The target is a BrnT family toxin from Pseudomonadota.

Target sequence: NRMNQKKNDISFESAILVFEDPLRISIQDRHTNGEERLQTIGRVKGVLMLLVAHTFFDEDDCDIIRIISARQVTIAERNKYEHG

Starting nanobody, numbered sequentially along the chain: QVQLQESGGGLVQPGGSLRLSCSASGSLSSFFIVGWYRQALGKQRELVANILSSGETNYIDSVKGRFTISRDNAKNMVYLQMNSLKPEDTAVYFCNAVRVDLEYGPYIYSYWGQGTQVTVSS

A model of the two together, with the target as the first chain:
């Protein structure tokens, strides 16, 4: 039970920066109970690539995102960002 | 409760210049990111340029060297200087500002203006 680790040691400040990446990609994960959930893959500070799980809804001229979690991408997810 | 208002758009010939302005009703210094997006007819809205709270600026490749984003926190203004304009720059330009609430969230609040038309045609 001692394994894991640093996998979720990504700060929310870093996760927010994913949304600055103009090449970020978002995939709708599930629409449950009126809540839209997405996974967004983006690059932070040139070399770090994150997958951020988050909600989304808009209200008039304001989009509202709640960050649920963030982690580094897998190799497959990096390939999707780079080739897809 | 933040309201953004763009101005400075218009009709200009290729090679010309325009300066877009965006005023904010709240304190601009409280935003984590401010920037400009554009939407051409029949296309999706795309980022053009932004400024982070750190002062770092980012531009899409098609405008680098021609456009300059700046902010004046004392006047609650964000600017986009557009030089060497091309027909493909024709679009509605939207001001965007992003506030972050880490204490009760984390939440990201992204506010949009109503847009100002830029038309580059000979």
């Amino acid at each position: 039970n001692r394994m894991n680790q640093k996998k979720n040691d990504i700060s929310f400040e870093s996760a927010i920066l994913v949304f600055e990446d103009p090449l970020r990609i978002s995939i709708q994960d599930r629409h449950t109970n009126g809540e839209e959930r997405l996974q967004t893959i983006g690059r932070v500070k040139g070399v770090l690539m994150l997958l951020v799980a988050h909600t989304f809804f808009d209200e008039d001229d304001c989009d509202i995102i709640r960050i649920i979690s963030a982690r580094q991408v897998t190799i497959a997810e990096r390939n999707k960002y780079e080739h897809g | 409760q933040v309201q953004l208002q763009e101005s400075g758009g218009g009709l200009v010939q290729p090679g010309g210049s325009l300066r877009l302005s965006c005023s904010a009703s709240g304190s601009l210094s409280s935003f984590f990111i401010v920037g400009w997006y554009r939407q051409a007819l029949g296309k999706q809205r795309e980022l053009v340029a932004n400024i982070l709270s750190s002062g770092e600026t980012n531009y899409i490749d098609s405008v680098k060297g021609r456009f300059t984003i700046s902010r004046d926190n004392a006047k609650n203004m964000v600017y986009l200087q557009m030089n060497s304009l091309k027909p493909e720059d024709t679009a509605v330009y939207f001001c965007n500002a992003v506030r972050v609430d880490l204490e009760y969230g984390p939440y990201i609040y992204s506010y949009w203006g109503q847009g100002t038309q830029v038309t580059v045609s000979s």

Nothing here has been tested in an assay: all structures and effects on binding are a model's predictions.

## Candidate 1: Along CDR3

With Y107L, S110R and Y111D in the nanobody's CDR3, predicted affinity stays about level. Leu107 and Asp111 keep their predecessors' contacts with the toxin's Arg66 and Cys62. Arg110 adds salt bridges to the toxin's Glu20 and Asp63 but sits near its Arg24, where repulsion may offset the gain. The starting design stays.

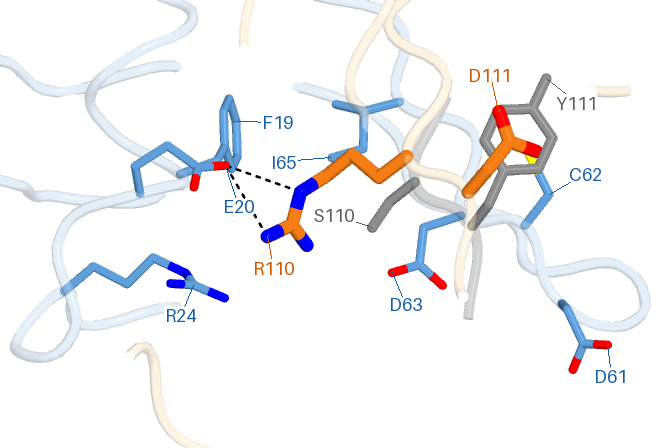
S110R and Y111D near the toxin's Glu20, Arg24, Cys62 and Asp63, with old side chains gray, new ones orange and target residues blue. Throughout, dashed lines are the polar contacts of just the one model drawn; the description keeps to bonds found in a majority of the models.

## Candidate 2: Position 53

S53F, in CDR2, leaves predicted affinity essentially unchanged. Neither serine nor phenylalanine makes steady contact with the toxin here, and the mutation is not kept.

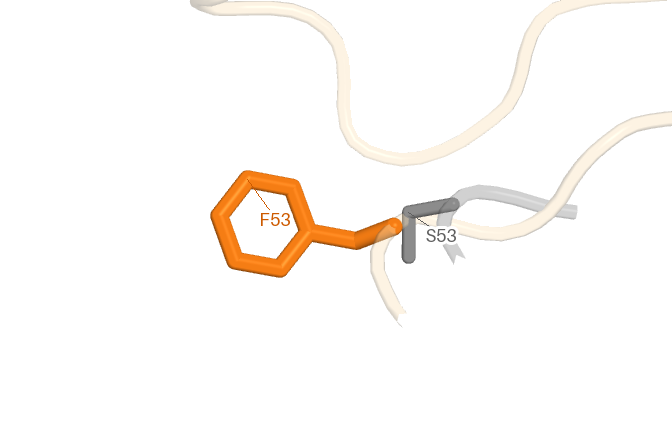
S53F, with no target residue close enough to draw.

## Candidate 3: CDR2 and CDR3

Combining N50Q, V100Y and P106I makes little difference to predicted affinity. Gln50 hydrogen bonds to the backbone of the toxin's Glu20, Tyr100 keeps valine's contact with its Ile16, and Ile106 extends from its Phe12 to Ile16 and Ile67. However, the nanobody's Phe32 loses Ile16, so contacts may simply have been traded. None of the mutations is kept.

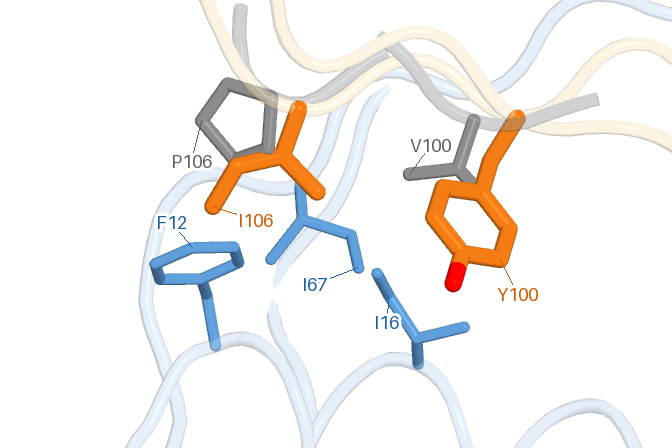
P106I and V100Y beside the toxin's Phe12, Ile16 and Ile67.

## Candidate 4: Proline at 111

Predicted affinity falls with Y111P. Proline still touches the toxin's Cys62, but the nanobody's nearby Tyr109 no longer does. This stretch of CDR3 pairs with a toxin strand through backbone hydrogen bonds, and proline's constrained ring may suit that geometry poorly.

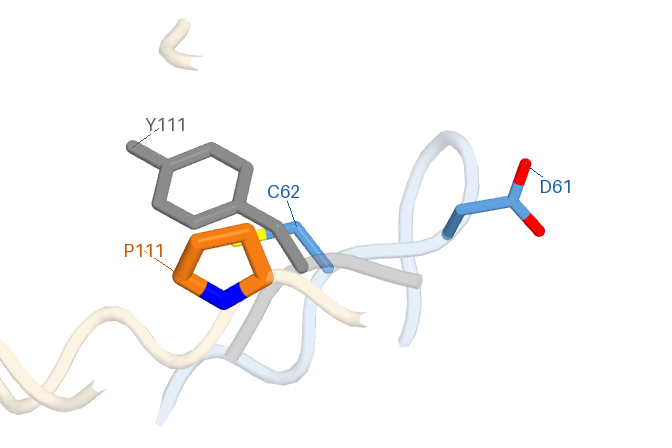
Y111P next to the toxin's Asp61 and Cys62.

## Candidate 5: Facing the helix

F32Y in CDR1, with V100S and L102F in CDR3, lowers predicted affinity. Tyr32 keeps contact with the toxin's Ile16, and Phe102 lies against its Phe12, Glu13 and Ile16, more fully engaged than leucine was. Ser100 shifts from Ile16 to Phe12. Putting polar serine beside this hydrophobic patch could be the cost, though no mutation is isolated.

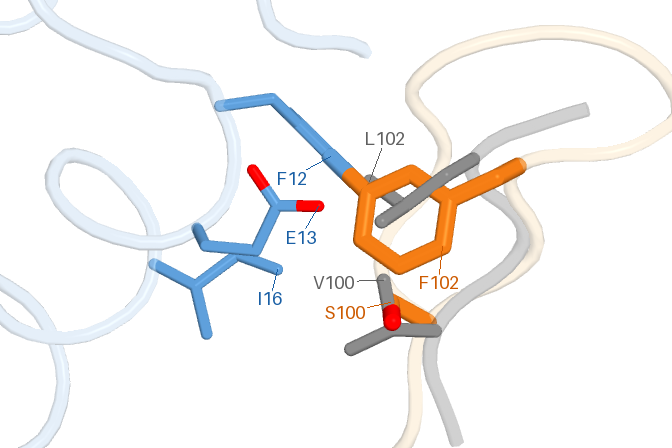
L102F and V100S by the toxin's Phe12, Glu13 and Ile16.

## Candidate 6: Isoleucine at 106

On its own, P106I raises predicted affinity. Like proline, isoleucine touches the toxin's Phe12 and forms a backbone hydrogen bond with its Ile67, but it also packs against the Ile67 side chain. It probably fills the hydrophobic space between helix and strand better, a benefit the accompanying mutations in candidate 3 may have masked. This becomes the best design so far.

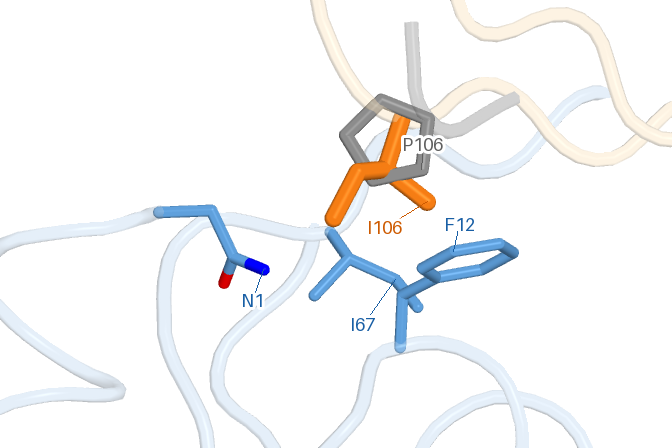
P106I with the toxin's Asn1, Phe12 and Ile67.

## Candidate 7: The paired strand

Predicted affinity rises when Y107W, I108V and S110G are added. Tryptophan's broad ring covers the toxin's Ile64 as well as the Arg66 that tyrosine touched. The smaller Val108 gives up packing with the toxin's Phe19 and Ile65 but holds Ile16 and Ile67, and the backbone hydrogen bonds at 108 and 110 survive. The credit cannot be divided, and all three mutations are carried forward.

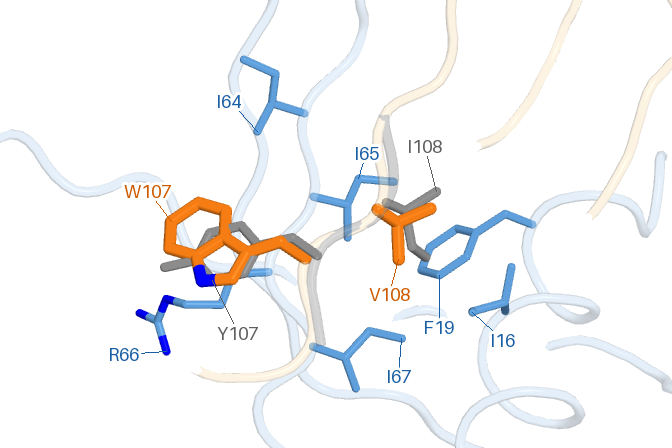
I108V and Y107W among the toxin's Ile16, Phe19 and Ile64 through Ile67.

## Candidate 8: Alanine at 106

I106A brings predicted affinity down. In the best design so far, Ile106 reaches the toxin's Met3, Phe12 and Ile67, whereas alanine packs only against Phe12. The backbone hydrogen bond remains, which points to lost hydrophobic contact as the cause.

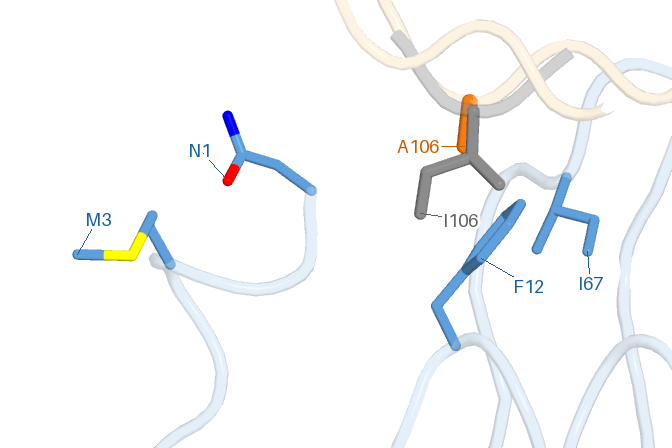
I106A near the toxin's Asn1, Met3, Phe12 and Ile67.

## Candidate 9: Positions 52, 56 and 106

Together, L52M, E56L and I106T reduce predicted affinity. In CDR2, Met52 rests on the toxin's Leu17 as leucine did, but Leu56 cannot make glutamate's salt bridge to its Lys45. The smaller, more polar Thr106 keeps the toxin's Ile67 while losing Met3 and Phe12. Either loss could contribute.

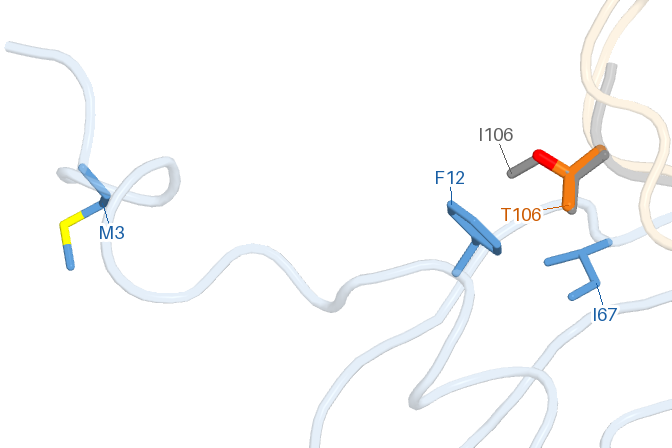
I106T beside the toxin's Met3, Phe12 and Ile67.

## Candidate 10: One mutation per CDR

Predicted affinity falls sharply with F32Y, E56Q and Y109T. Tyr32 retains the toxin's Glu13 but loses Ile16, and neutral Gln56 forfeits the salt bridge to its Lys45. Thr109 touches the toxin's Cys62 without reaching Ile64 as tyrosine did. The drop may reflect these separate losses adding up.

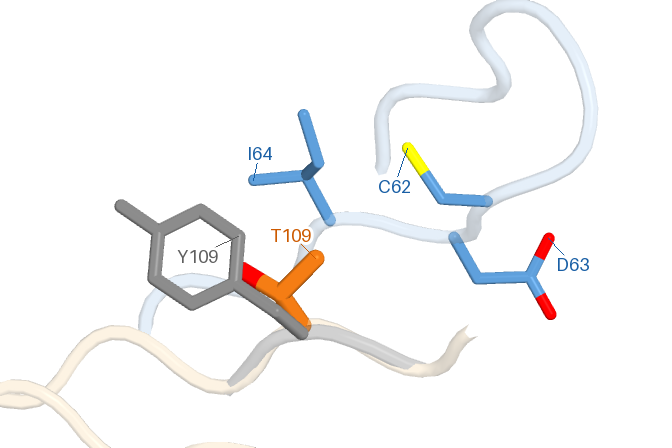
Y109T against the toxin's Cys62, Asp63 and Ile64.

## Candidate 11: Positions 32, 110 and 111

For F32H, G110Y and Y111S, predicted affinity falls. His32 trades the toxin's Glu13 and Ile16 for Phe12, and Ser111 leaves its Cys62, only grazing Asp61. The nanobody's Val100 also loses Ile16. Tyr110 adds packing on the toxin's Asp63 and Ile65, apparently too little to compensate.

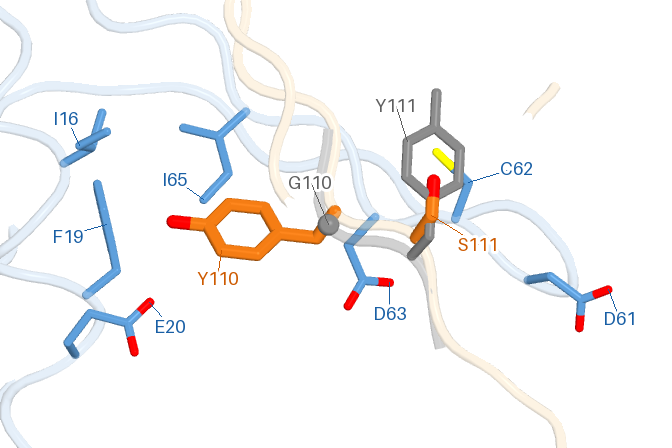
G110Y and Y111S near the toxin's Asp61, Cys62, Asp63 and Ile65.

## Candidate 12: CDR1 and CDR2

I33V, S53F and S54D together raise predicted affinity. Val33 preserves isoleucine's contact with the toxin's Glu20. Where neither serine had a steady partner, Phe53 now rests on the toxin's Glu13 and Asp54 forms a salt bridge with its Lys45. That charge pair is a plausible contributor, and since S53F alone did little in candidate 2, its ring may depend on the surrounding sequence. All three mutations join the best design so far.

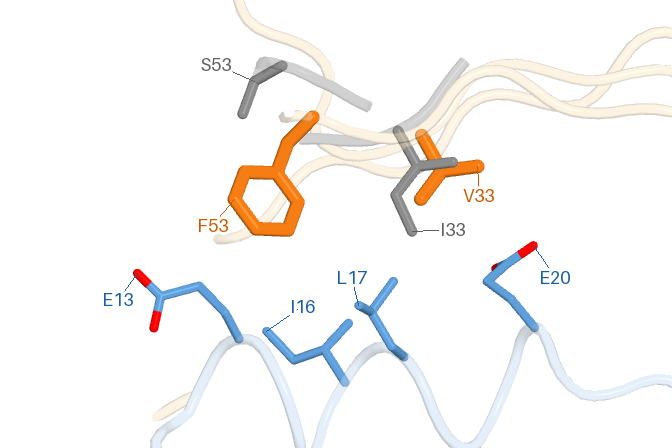
I33V and S53F along the toxin's Glu13, Ile16, Leu17 and Glu20.

## Candidate 13: Phenylalanine at 108

V108F causes a large fall in predicted affinity. The ring keeps the toxin's Ile16 and reaches Phe19 and Ile65, but loses Ile67, while the nanobody's Glu56 stops packing against the toxin's Lys45. Although hydrophobic, phenylalanine may be too bulky for this site and shift the whole binder.

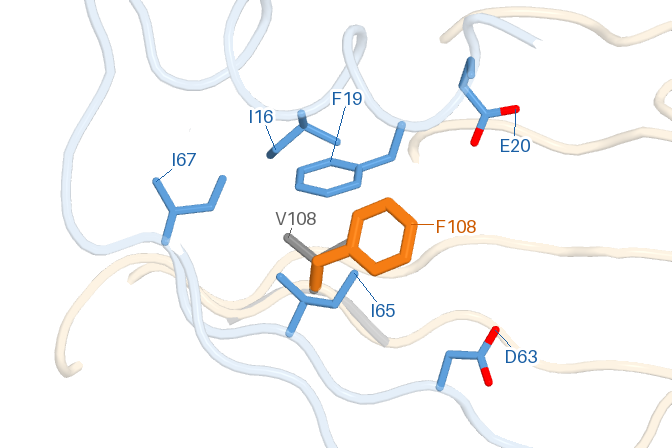
V108F among the toxin's Ile16, Phe19, Ile65 and Ile67.

## Candidate 14: Leucine at 108

With V108L, predicted affinity falls. Leucine keeps valine's contacts and adds the toxin's Phe19, so local packing does not explain the result. Farther away, the nanobody's Leu47 and Glu56 lose their packing on the toxin's Pro22 and Lys45, respectively. Valine's compact, beta-branched shape may seat the strand better.

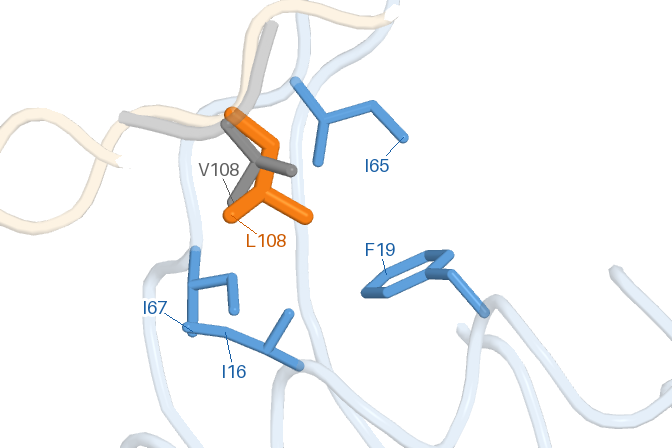
V108L beside the toxin's Ile16, Phe19, Ile65 and Ile67.

## Candidate 15: Positions 53, 108 and 110

Predicted affinity drops steeply with F53L, V108Y and G110L. Tyr108 hydrogen bonds to the toxin's Glu20 and reaches Phe19 and Ile65 but, like phenylalanine, loses Ile67. Leu110 adds contact with the toxin's Asp63 and Ile65. Meanwhile, Leu53 loses the toxin's Glu13, and the salt bridge from the nanobody's Asp54 breaks. Extra bulk in CDR3 may be pushing CDR2 away.

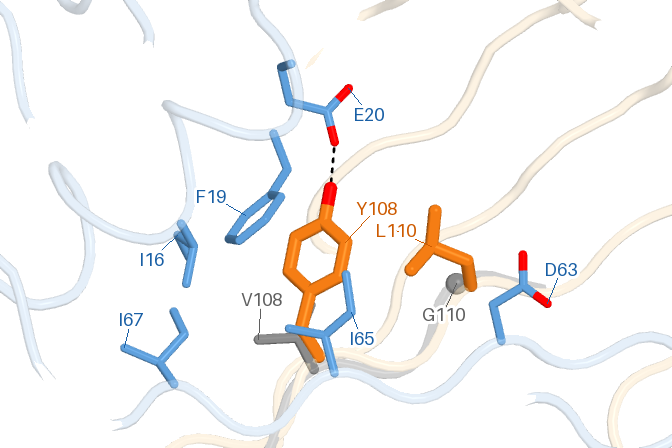
V108Y and G110L near the toxin's Ile16, Phe19, Glu20, Asp63 and Ile65.

## Candidate 16: Positions 50, 110 and 111

N50D, G110D and Y111S send predicted affinity far down. Asp50 replaces a hydrogen bond to the toxin's Glu20 with a like-charge encounter, and Asp110 sits close to its equally negative Asp63. Ser111 only brushes the toxin's Cys62, where tyrosine packed. Repulsion is a likely contributor, and contacts with the toxin's Leu17 and Pro22 also disappear.

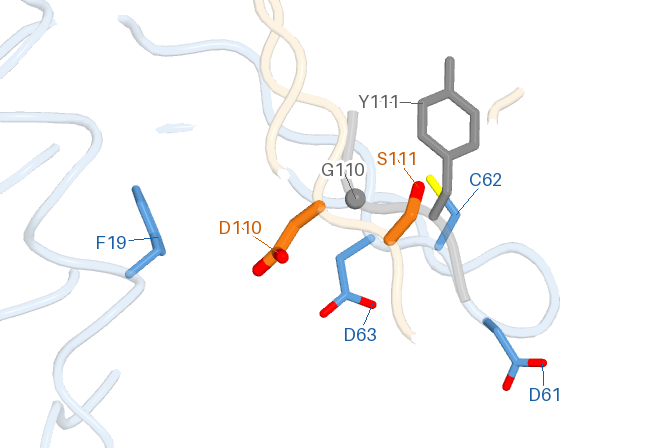
G110D and Y111S by the toxin's Asp61, Cys62 and Asp63.

## Candidate 17: Positions 32, 102 and 109

With F32K, L102S and Y109D, predicted affinity falls heavily. Phe32 and Leu102 had covered the toxin's helix at Phe12, Glu13, Ile16 and Leu17, and Tyr109 its strand at Cys62 and Ile64. The model cannot place this candidate confidently, so its contacts are unknown. Swapping these nonpolar surfaces for charged or polar ones probably removes too much packing.

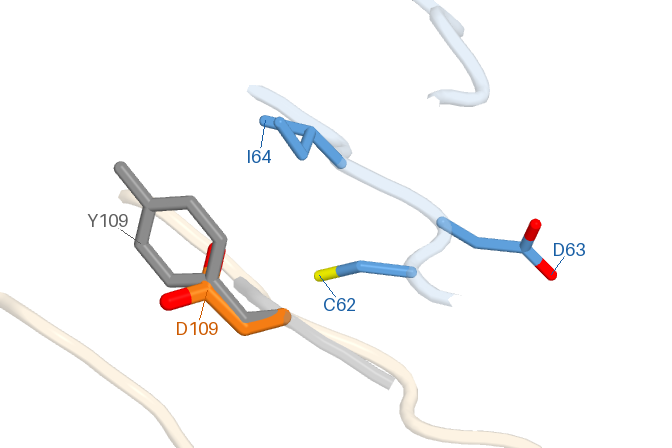
Y109D with the toxin's Cys62, Asp63 and Ile64.

## The final design

Candidate 12 is the best overall, carrying I33V, S53F, S54D, P106I, Y107W, I108V and S110G. Its predicted affinity is far above the starting design's, and its modelled interface is confident.

Final sequence: QVQLQESGGGLVQPGGSLRLSCSASGSLSSFFVVGWYRQALGKQRELVANILFDGETNYIDSVKGRFTISRDNAKNMVYLQMNSLKPEDTAVYFCNAVRVDLEYGIWVYGYWGQGTQVTVSS

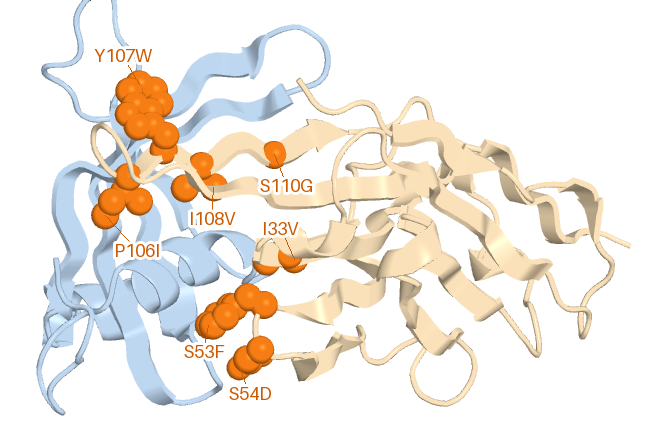
The final complex, with the toxin pale blue, the nanobody pale orange and side chains that differ from the start as orange spheres.

## What this target wants

The predictions favor a binder that pairs its backbone with the toxin's strand: nanobody positions 106, 108, 110 and 112 hydrogen bond to the toxin's Ile67, Ile65, Asp63 and Asp61. Single mutations give the clearest preferences, with isoleucine at 106 and compact valine at 108 fitting between that strand and the helix. Aromatic side chains at 107, 109 and 111 cover the toxin's Arg66, Ile64 and Cys62, with glycine at 110.

Evidence elsewhere comes mostly from combined mutations. It favors the nanobody's hydrophobic Phe32, Val100 and Leu102 against the toxin's helix, neutral Asn50 facing its Glu20, and acidic residues at 54 and 56 beside its Lys45.

The predictions argue against small or polar residues at 106, leucine or aromatics at 108, proline at 111, negative charge near the toxin's Glu20 or Asp63, and stripping hydrophobic cover from its helix and strand. Added local contacts do not seem to help when they cost the binder its fit elsewhere.